Student: The target is a DinB-like domain-containing protein from Planctomycetota, with this sequence: MSMMDFFLPEFDHEMRGTREILTRVPDRLLDWKAHESLHTIGWNASHLADTLSWVEVTLKETSFDIAPVDGPAHETPLLESTQAIVESFDKNLAESRQLFQAATDDDLQVAWTLLQGGKELFTQPRAALIKSLFINHMIHHRAFLISYLRMNDIECPGLYG

Our first template is this minibinder: QVSSAEVEAIIAEVGAGFATGNPGIQEAAVQALKDFIKKNRDDLSKDDLEELEKLLKGLENFV

Folding the sequences together gives this model.
């Protein structure tokens, strides 16, 4: 059993749940935030879609610079409608799944480095980063999104039962 | 005045936190960076302040 044979069933299940929640975001709530120190509903929704675009960076590169000397820090692109967010999510999901299916166990053991200003911030095997970024991190932000939607009286079904 | 070694130490602490892959530890690392910048703003060089604030902005997209 490859690492991807183990990972993909969980990934597919979680992405179906994430898509379900994204489709429930009303456009009128995209700028809503629970507190000035927290991200908006729109940011969390756009971030879920944008995070999947990192699968290519994770699997096709060995590093990424989050704060490059010669350019701006990375920012989540804020999409202006739920339709745009869901379309971006679906596109990135389809591309990500193809990349995961092609990845071998050897690919997943390759060291990957997050840089800041050309200097190492941390290095991890791709397998660890894939688990943390595309499962843990996405569930984390989805949980905030669900909570914020419920605070606004939007019905969000239980994703696990 | 904040030394280069102190700047490197906070960056290393943040990197170690992010390497865990634990969202709670990553959030704590971002908060530690925010607190360091707030406490030391007047004692950081312009270049160090710009470096740390740019790092913070990039990392906030992950928490």
């Amino acid at each position: 059993m490859s690492m991807m044979d183990f990972f993909l069933p969980e990934f597919d299940h979680e992405m179906r749940g994430t898509r379900e929640i994204l489709t429930r975001v009303p456009d009128r709530l995209l700028d809503w935030k629970a507190h000035e120190s927290l991200h908006t509903i729109g940011w969390n929704a756009s971030h879920l879609a944008d995070t999947l675009s990192w699968v290519e960076v994770t699997l096709k590169e060995t590093s990424f610079d989050i704060a490059p000397v010669d350019g701006p820090a990375h920012e989540t692109p804020l999409l202006e409608s739920t339709q745009a967010i869901v379309e971006s999510f679906d596109k990135n999901l389809a591309e990500s799944r193809q990349l995961f299916q092609a990845a071998t166990d050897d690919d997943l053991q390759v060291a990957w480095t997050l840089l800041q200003g050309g200097k190492e911030l941390f290095t991890q095997p791709r397998a660890a980063l894939i688990k943390s970024l595309f499962i843990n991190h996405m569930i984390h932000h989805r949980a905030f999104l669900i909570s914020y939607l419920r605070m606004n009286d939007i019905e969000c079904p239980g994703l696990y039962g | 005045q904040v030394s280069s070694a102190e700047v490197e130490a906070i960056i290393a602490e943040v990197g170690a936190g992010f390497a865990t892959g634990n969202p709670g530890i990553q959030e704590a690392a971002v908060q530690a960076l925010k607190d360091f910048i707030k406490k030391n703003r007047d004692d950081l060089s312009k270049d160090d302040l710009e470096e740390l604030e740019k790092l913070l902005k990039g990392l906030e997209n992950f928490v």

All structures and outcomes here come from prediction, not measurement.

I would like to learn whether Glu27Val/Lys54Ile is expected to keep, gain or lose binding.

Tutor: It is likely to lose a great deal. In the template, binder Glu27 hydrogen-bonds to target His140, and binder Lys54 to the backbone of target loop residues Pro68, Val69 and Gly71. Neither hydrophobic replacement can make those bonds, and the complex is no longer modelled reliably. Either substitution could be responsible.

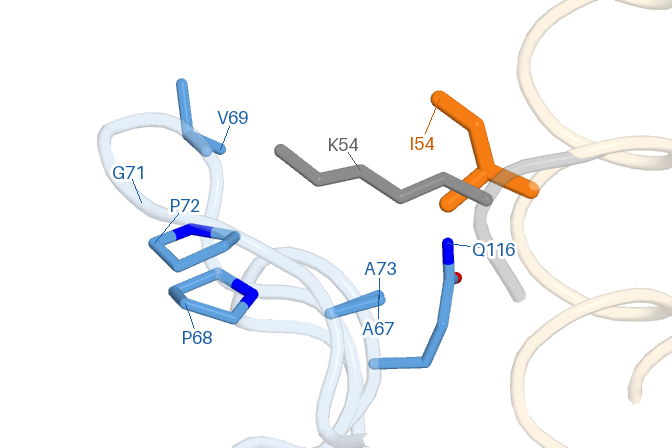
Lys54Ile beside target residues Ala67 to Val69, Gly71 to Ala73 and Gln116, with the old side chain gray, the new one orange and the target's residues blue. These views use one predicted model apiece and draw its polar contacts as dashes; a bond that most other predictions lack is treated as absent in the text.

Student: What happens to binding if we go with Asn40Tyr?

Tutor: It is predicted to stay roughly unchanged. Neither residue makes lasting contact with the target from this spot in the binder's second helix, so we keep the template.

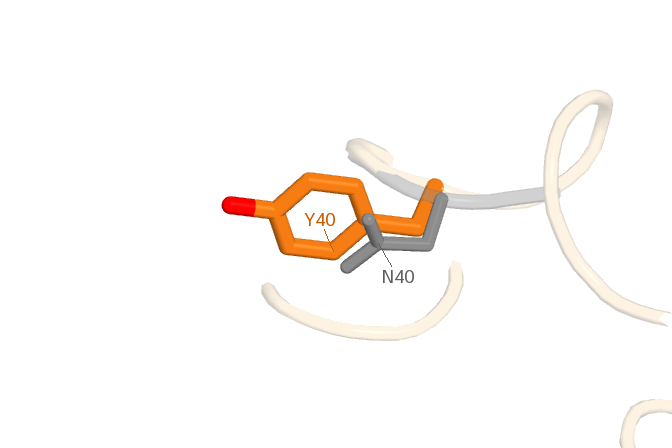
Asn40Tyr, with no target residue near enough to show.

Student: How does Glu27Arg alter recognition of the target?

Tutor: Predicted recognition worsens. Arginine only grazes target His140 and Phe144, giving up glutamate's hydrogen bond, and binder Lys54 loses touch with target Pro72. The histidine probably suits a hydrogen-bond acceptor better than a long, positive donor.

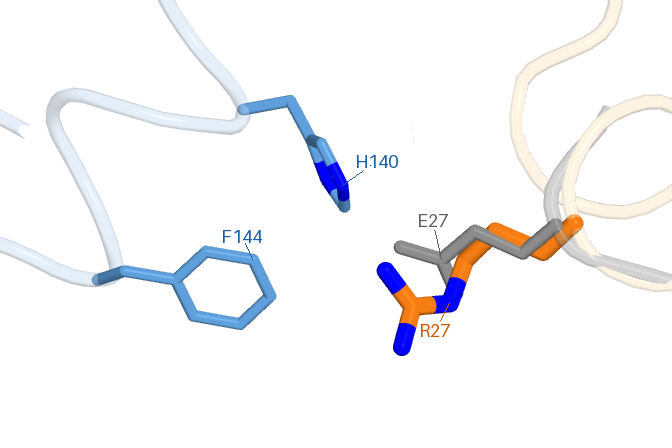
Glu27Arg with target His140 and Phe144.

Student: Does Ser4Arg make the binder bind better?

Tutor: Yes, predicted binding goes up, and this candidate becomes the template. Serine, in the first helix, has no regular target partner. Arginine lies near target Lys119, but like charges should repel, so the contacts leave the gain unexplained.

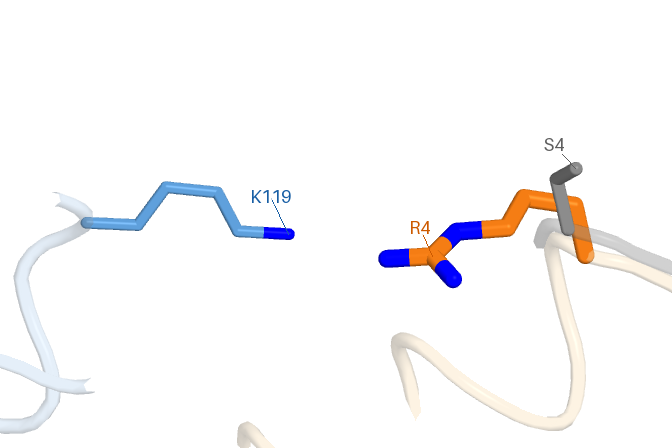
Ser4Arg with target Lys119.

Student: Should Phe62Trp keep, gain or lose binding?

Tutor: It is likely to keep it. Near the binder's C-terminus, Phe62 rests against target Trp54, Ile66, His74 and Leu133. Tryptophan trades Ile66 and His74 for Leu114 and Phe122, and retains the backbone hydrogen bond to target His137. The exchange appears even, and phenylalanine stays.

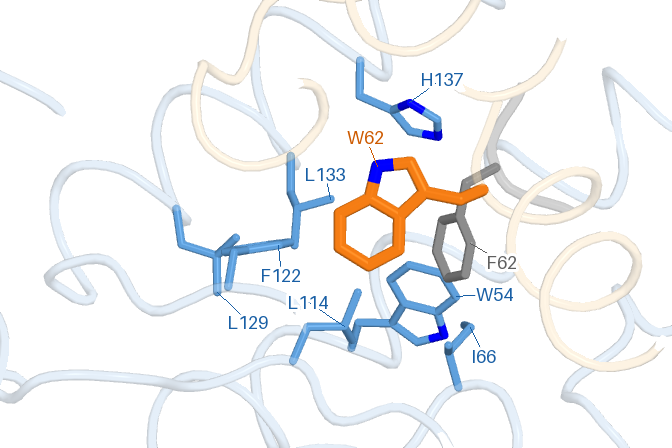
Phe62Trp among target Trp54, Ile66, Leu114, Phe122, Leu133 and His137.

Student: What happens with Asn61Leu?

Tutor: Very little, according to the prediction. Binder Asn61 hydrogen-bonds to the backbone of target His74 and Thr76. Leucine gives up those bonds but leans on target Trp54 and bonds to target His137 through its backbone, while binder Lys57 loses its salt bridge to target Glu75. Gains may offset losses, and the template stands.

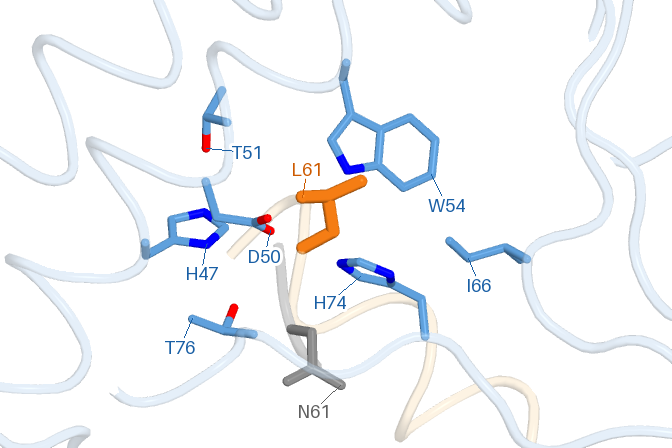
Asn61Leu near target His47, Trp54, His74 and Thr76.

Student: How does Phe62Tyr affect recognition?

Tutor: Modelled recognition is essentially unchanged. Tyrosine still meets target Trp54 and Leu133 and keeps the backbone bond to His137, though it leaves Ile66 and His74. The added hydroxyl finds no hydrogen-bond partner on the target, and we stay with phenylalanine.

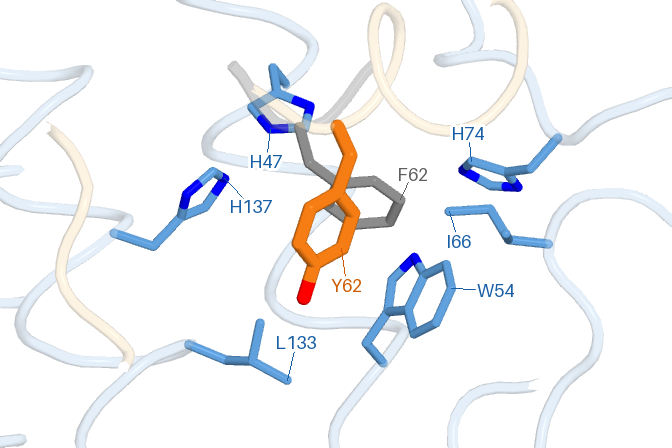
Phe62Tyr among target His47, Trp54, Ile66, His74, Leu133 and His137.

Student: Does Phe18Leu/Ser45Ala bind better?

Tutor: Yes, binding is predicted to rise, and both substitutions enter the template. In the first helix, Phe18 touches target Phe122, whereas leucine nestles against Leu121 too. Binder position 45, in a loop, has no stable contact either way. Binder Asn61 also gains a bond to target Trp43 while losing those to His47 and His74. A better hydrophobic fit at 18 is plausible, but neither substitution is tested alone.

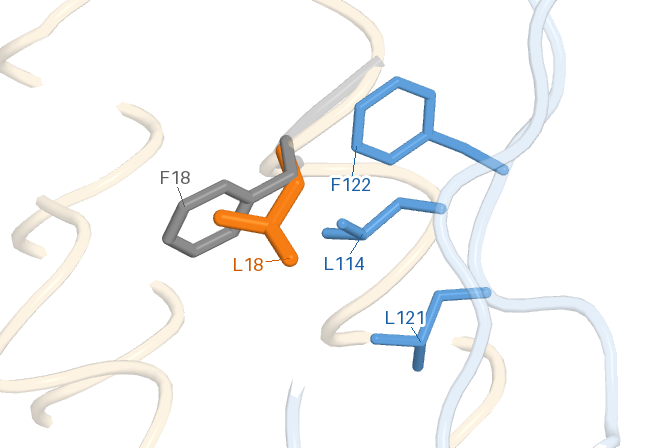
Phe18Leu with target Leu114, Leu121 and Phe122.

Student: Is Glu60Asp expected to keep, gain or lose binding?

Tutor: It should keep it. Binder Glu60 bonds to target His39 through its backbone, and the shorter aspartate uses its side chain instead. Other contacts shuffle, including loss of the salt bridge between binder Glu8 and target Lys119. With no net benefit, glutamate remains.

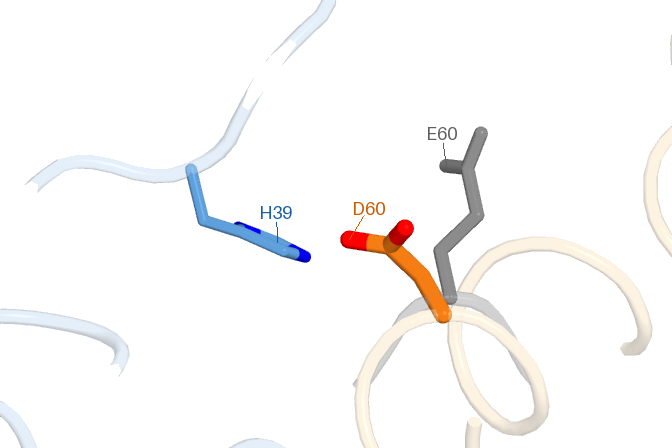
Glu60Asp with target His39.

Student: What happens if we go with Glu27His/Phe62Ile?

Tutor: Predicted binding gets much weaker. Yet binder His27 still hydrogen-bonds to target His140, and binder Ile62 still meets Trp54 and Ile66, swapping Leu133 for His74. Binder Leu59 comes away from target Ile66. These modest shifts hardly explain so large a drop, and we cannot assign it to either substitution.

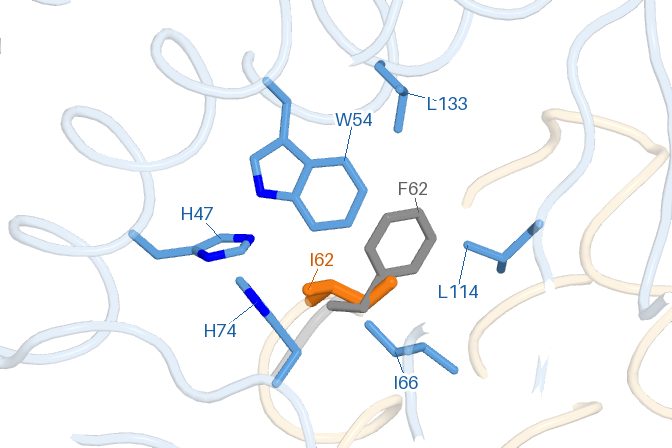
Phe62Ile among target Trp54, Ile66, His74 and Leu133.

Student: How does Lys54Arg/Leu59Phe alter recognition?

Tutor: It worsens sharply in the prediction. Arginine preserves the charge but only skims the target loop, losing lysine's bonds to the backbone of Pro68, Val69 and Gly71. Binder Phe59 keeps leucine's contact with target Ile66 and adds Leu114 and Leu121. The loop's carbonyls may fit lysine's compact ammonium group better than a broad guanidinium, although the bulkier Phe59 could also be at fault.

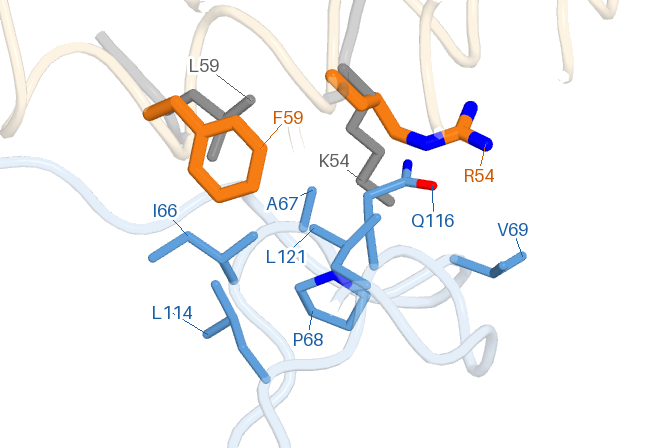
Lys54Arg/Leu59Phe with target Ile66 to Val69, Leu114, Gln116 and Leu121.

Student: Does Gly58Asp improve binding?

Tutor: No, it is expected to bind worse. Gly58, in the third helix, just brushes target Ile66, Ala73 and His74. Aspartate presses against Ile66 and Ala67 and hydrogen-bonds to Gln116, but binder Glu51 loses its bond to that glutamine, and binder Ala19 its backbone bond to target Gln124. A charged side chain in this close, partly hydrophobic space probably costs more than it returns.

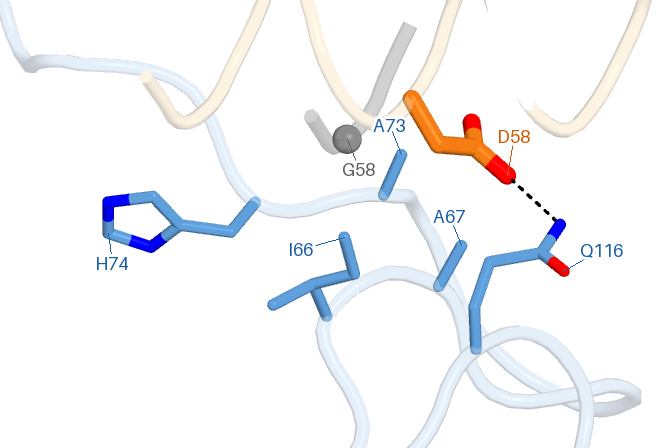
Gly58Asp with target Ile66, Ala67, Ala73, His74 and Gln116.

Student: Would Phe62Leu keep, gain or lose binding?

Tutor: It is likely to keep it. Leucine loses target Leu133 but holds Trp54, Ile66 and the backbone bond to His137, adding one to His47. An aromatic ring seems dispensable here, though the template keeps it.

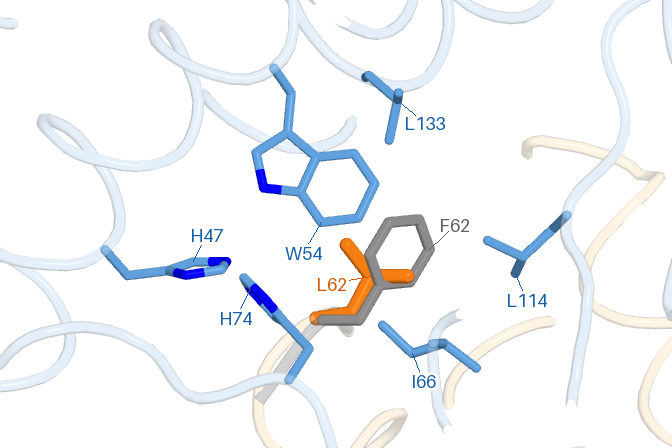
Phe62Leu among target His47, Trp54, Ile66 and Leu133.

Student: What happens to binding with Gly15Tyr?

Tutor: It is predicted to become far weaker. Binder Gly15 lies lightly against target Leu121 and Phe122, and with tyrosine no dependable bound arrangement emerges. The first helix presumably approaches that strand too closely to admit a large ring.

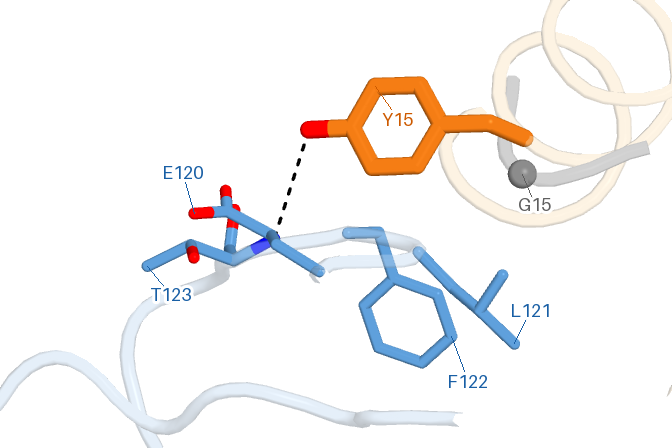
Gly15Tyr beside target Glu120, Leu121, Phe122 and Thr123.

Student: How does Val63Ile change recognition?

Tutor: Predicted recognition stays much the same. The binder's terminal valine has only glancing contact with target Trp43, His47, His137 and His141. Isoleucine bonds to His141 through its backbone, so the extra carbon seems to add little. We keep valine.

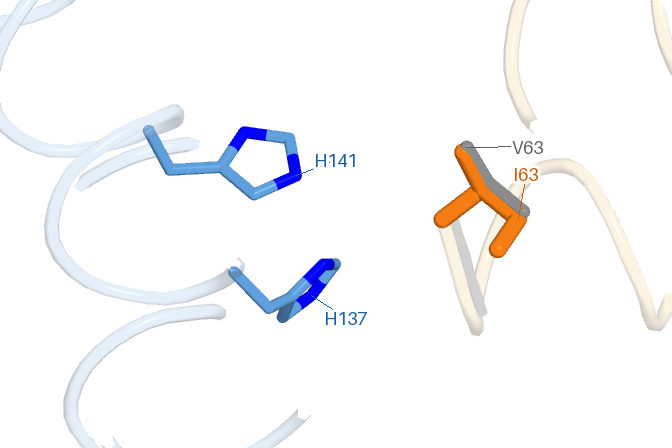
Val63Ile with target His137 and His141.

Student: Does Leu55His bind any better?

Tutor: No, predicted binding is far worse. Both side chains lie against target Gln116, but with histidine, binder Glu51 loses its bond to Gln116, and binder Asn61 loses bonds to target Trp43 and Thr76. A rigid, polar ring may seat the third helix less well than leucine does.

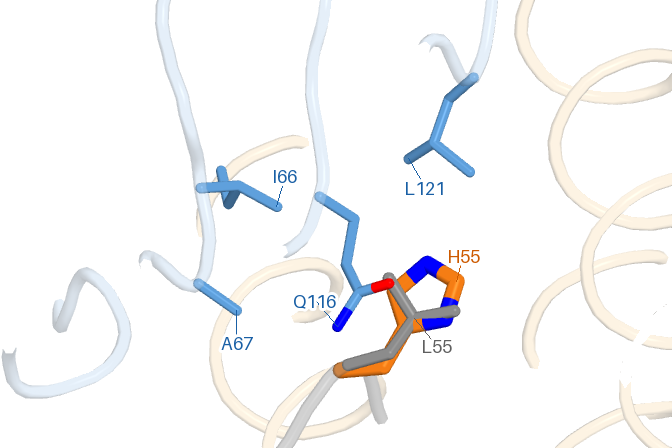
Leu55His with target Ile66, Ala67, Gln116 and Leu121.

Student: Is Leu59Arg expected to keep, gain or lose binding?

Tutor: It is likely to lose heavily. Binder Leu59 makes hydrophobic contact with target Ile66, while the arginine candidate cannot be placed on the target with any certainty. Putting a charge against that nonpolar surface is a probable cause.

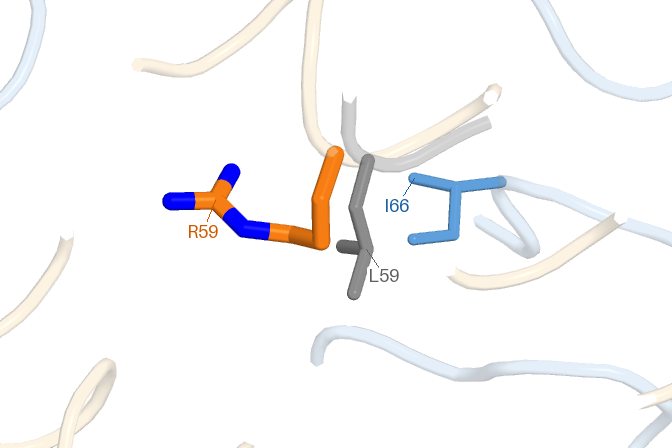
Leu59Arg with target Ile66.

Student: What happens if we go with Asn61Gly?

Tutor: Predicted binding improves, making this the template. Asparagine's bond to target Trp43 and its contact with Glu75 disappear, as does binder Leu59's contact with target Ile66. However, glycine's backbone bonds to target His74 as well as Thr76. Having no side chain may let the end of the helix settle against that loop, an option that neither asparagine nor leucine offers.

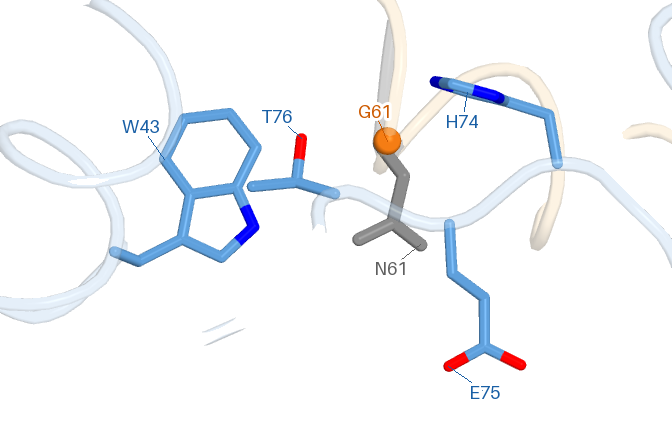
Asn61Gly with target Trp43, His74, Glu75 and Thr76.

Student: How does Gly58Leu/Phe62Ile alter recognition?

Tutor: Predicted recognition deteriorates badly, with no trustworthy complex. In the template, Gly58 skirts target Ile66, Ala73 and His74, and Phe62 sits among Trp54, Ile66, Leu114 and Leu133. Crowding at 58 would agree with the aspartate result, but Ile62 also appears in an earlier, much poorer candidate, so either could matter.

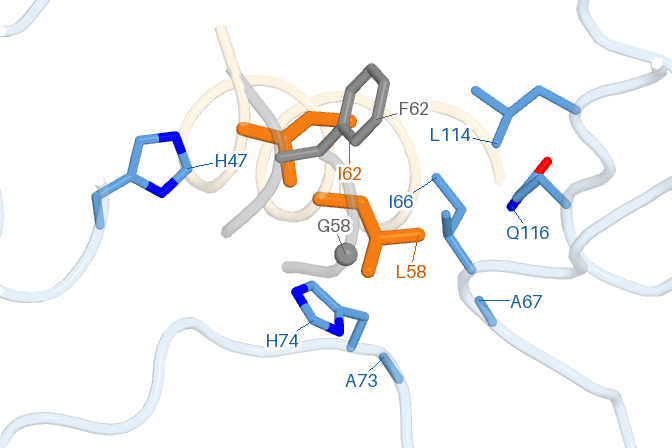
Gly58Leu/Phe62Ile with target His47, Ile66, Ala73, His74, Leu114 and Gln116.

Student: Which design comes out best overall?

Tutor: The one carrying Ser4Arg/Phe18Leu/Ser45Ala/Asn61Gly, which is predicted to bind far better than the start and has a confidently modelled interface: QVSRAEVEAIIAEVGAGLATGNPGIQEAAVQALKDFIKKNRDDLAKDDLEELEKLLKGLEGFV

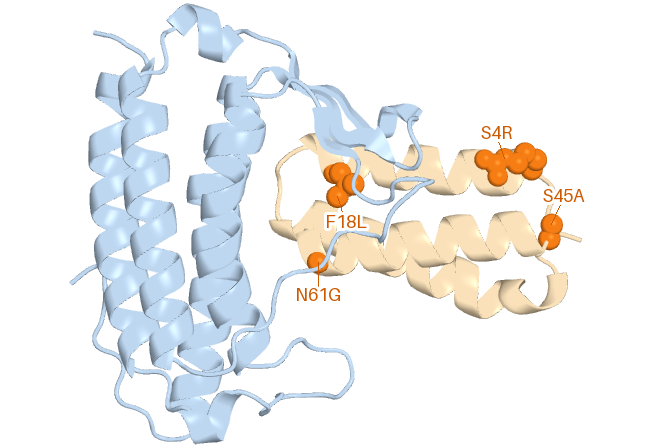
The final complex, with the target pale blue, the binder pale orange and side chains that differ from the start as orange spheres.

Student: So what does this target want from a binder?

Tutor: The predictions favor contacts from all three helices. In the first, binder Leu18 and Ala19 cover the target's Leu121 and Phe122 patch, with glycine at 15 leaving room. Arg4 is favored for unclear reasons. In the second, binder Pro23 and Glu27 meet target His140, where glutamate does better than arginine.

In the third, they favor Lys54 bonding to the target's loop backbone, Leu55 against target Gln116, leucine at 59, and glycine at 58 and 61. Binder Glu51 and Lys57 form salt bridges with target Lys119 and Glu75, respectively. Position 62 suits a sizeable hydrophobic or aromatic side chain beside target Trp54, with phenylalanine, tryptophan, tyrosine and leucine performing alike. Positions 40, 60 and 63 tolerate the substitutions tried.

The predictions argue against bulk at 15, histidine at 55, and charge at 58 or 59. Replacing Lys54, or placing leucine at 58 or isoleucine at 62, also looks risky, though that evidence comes only from paired substitutions.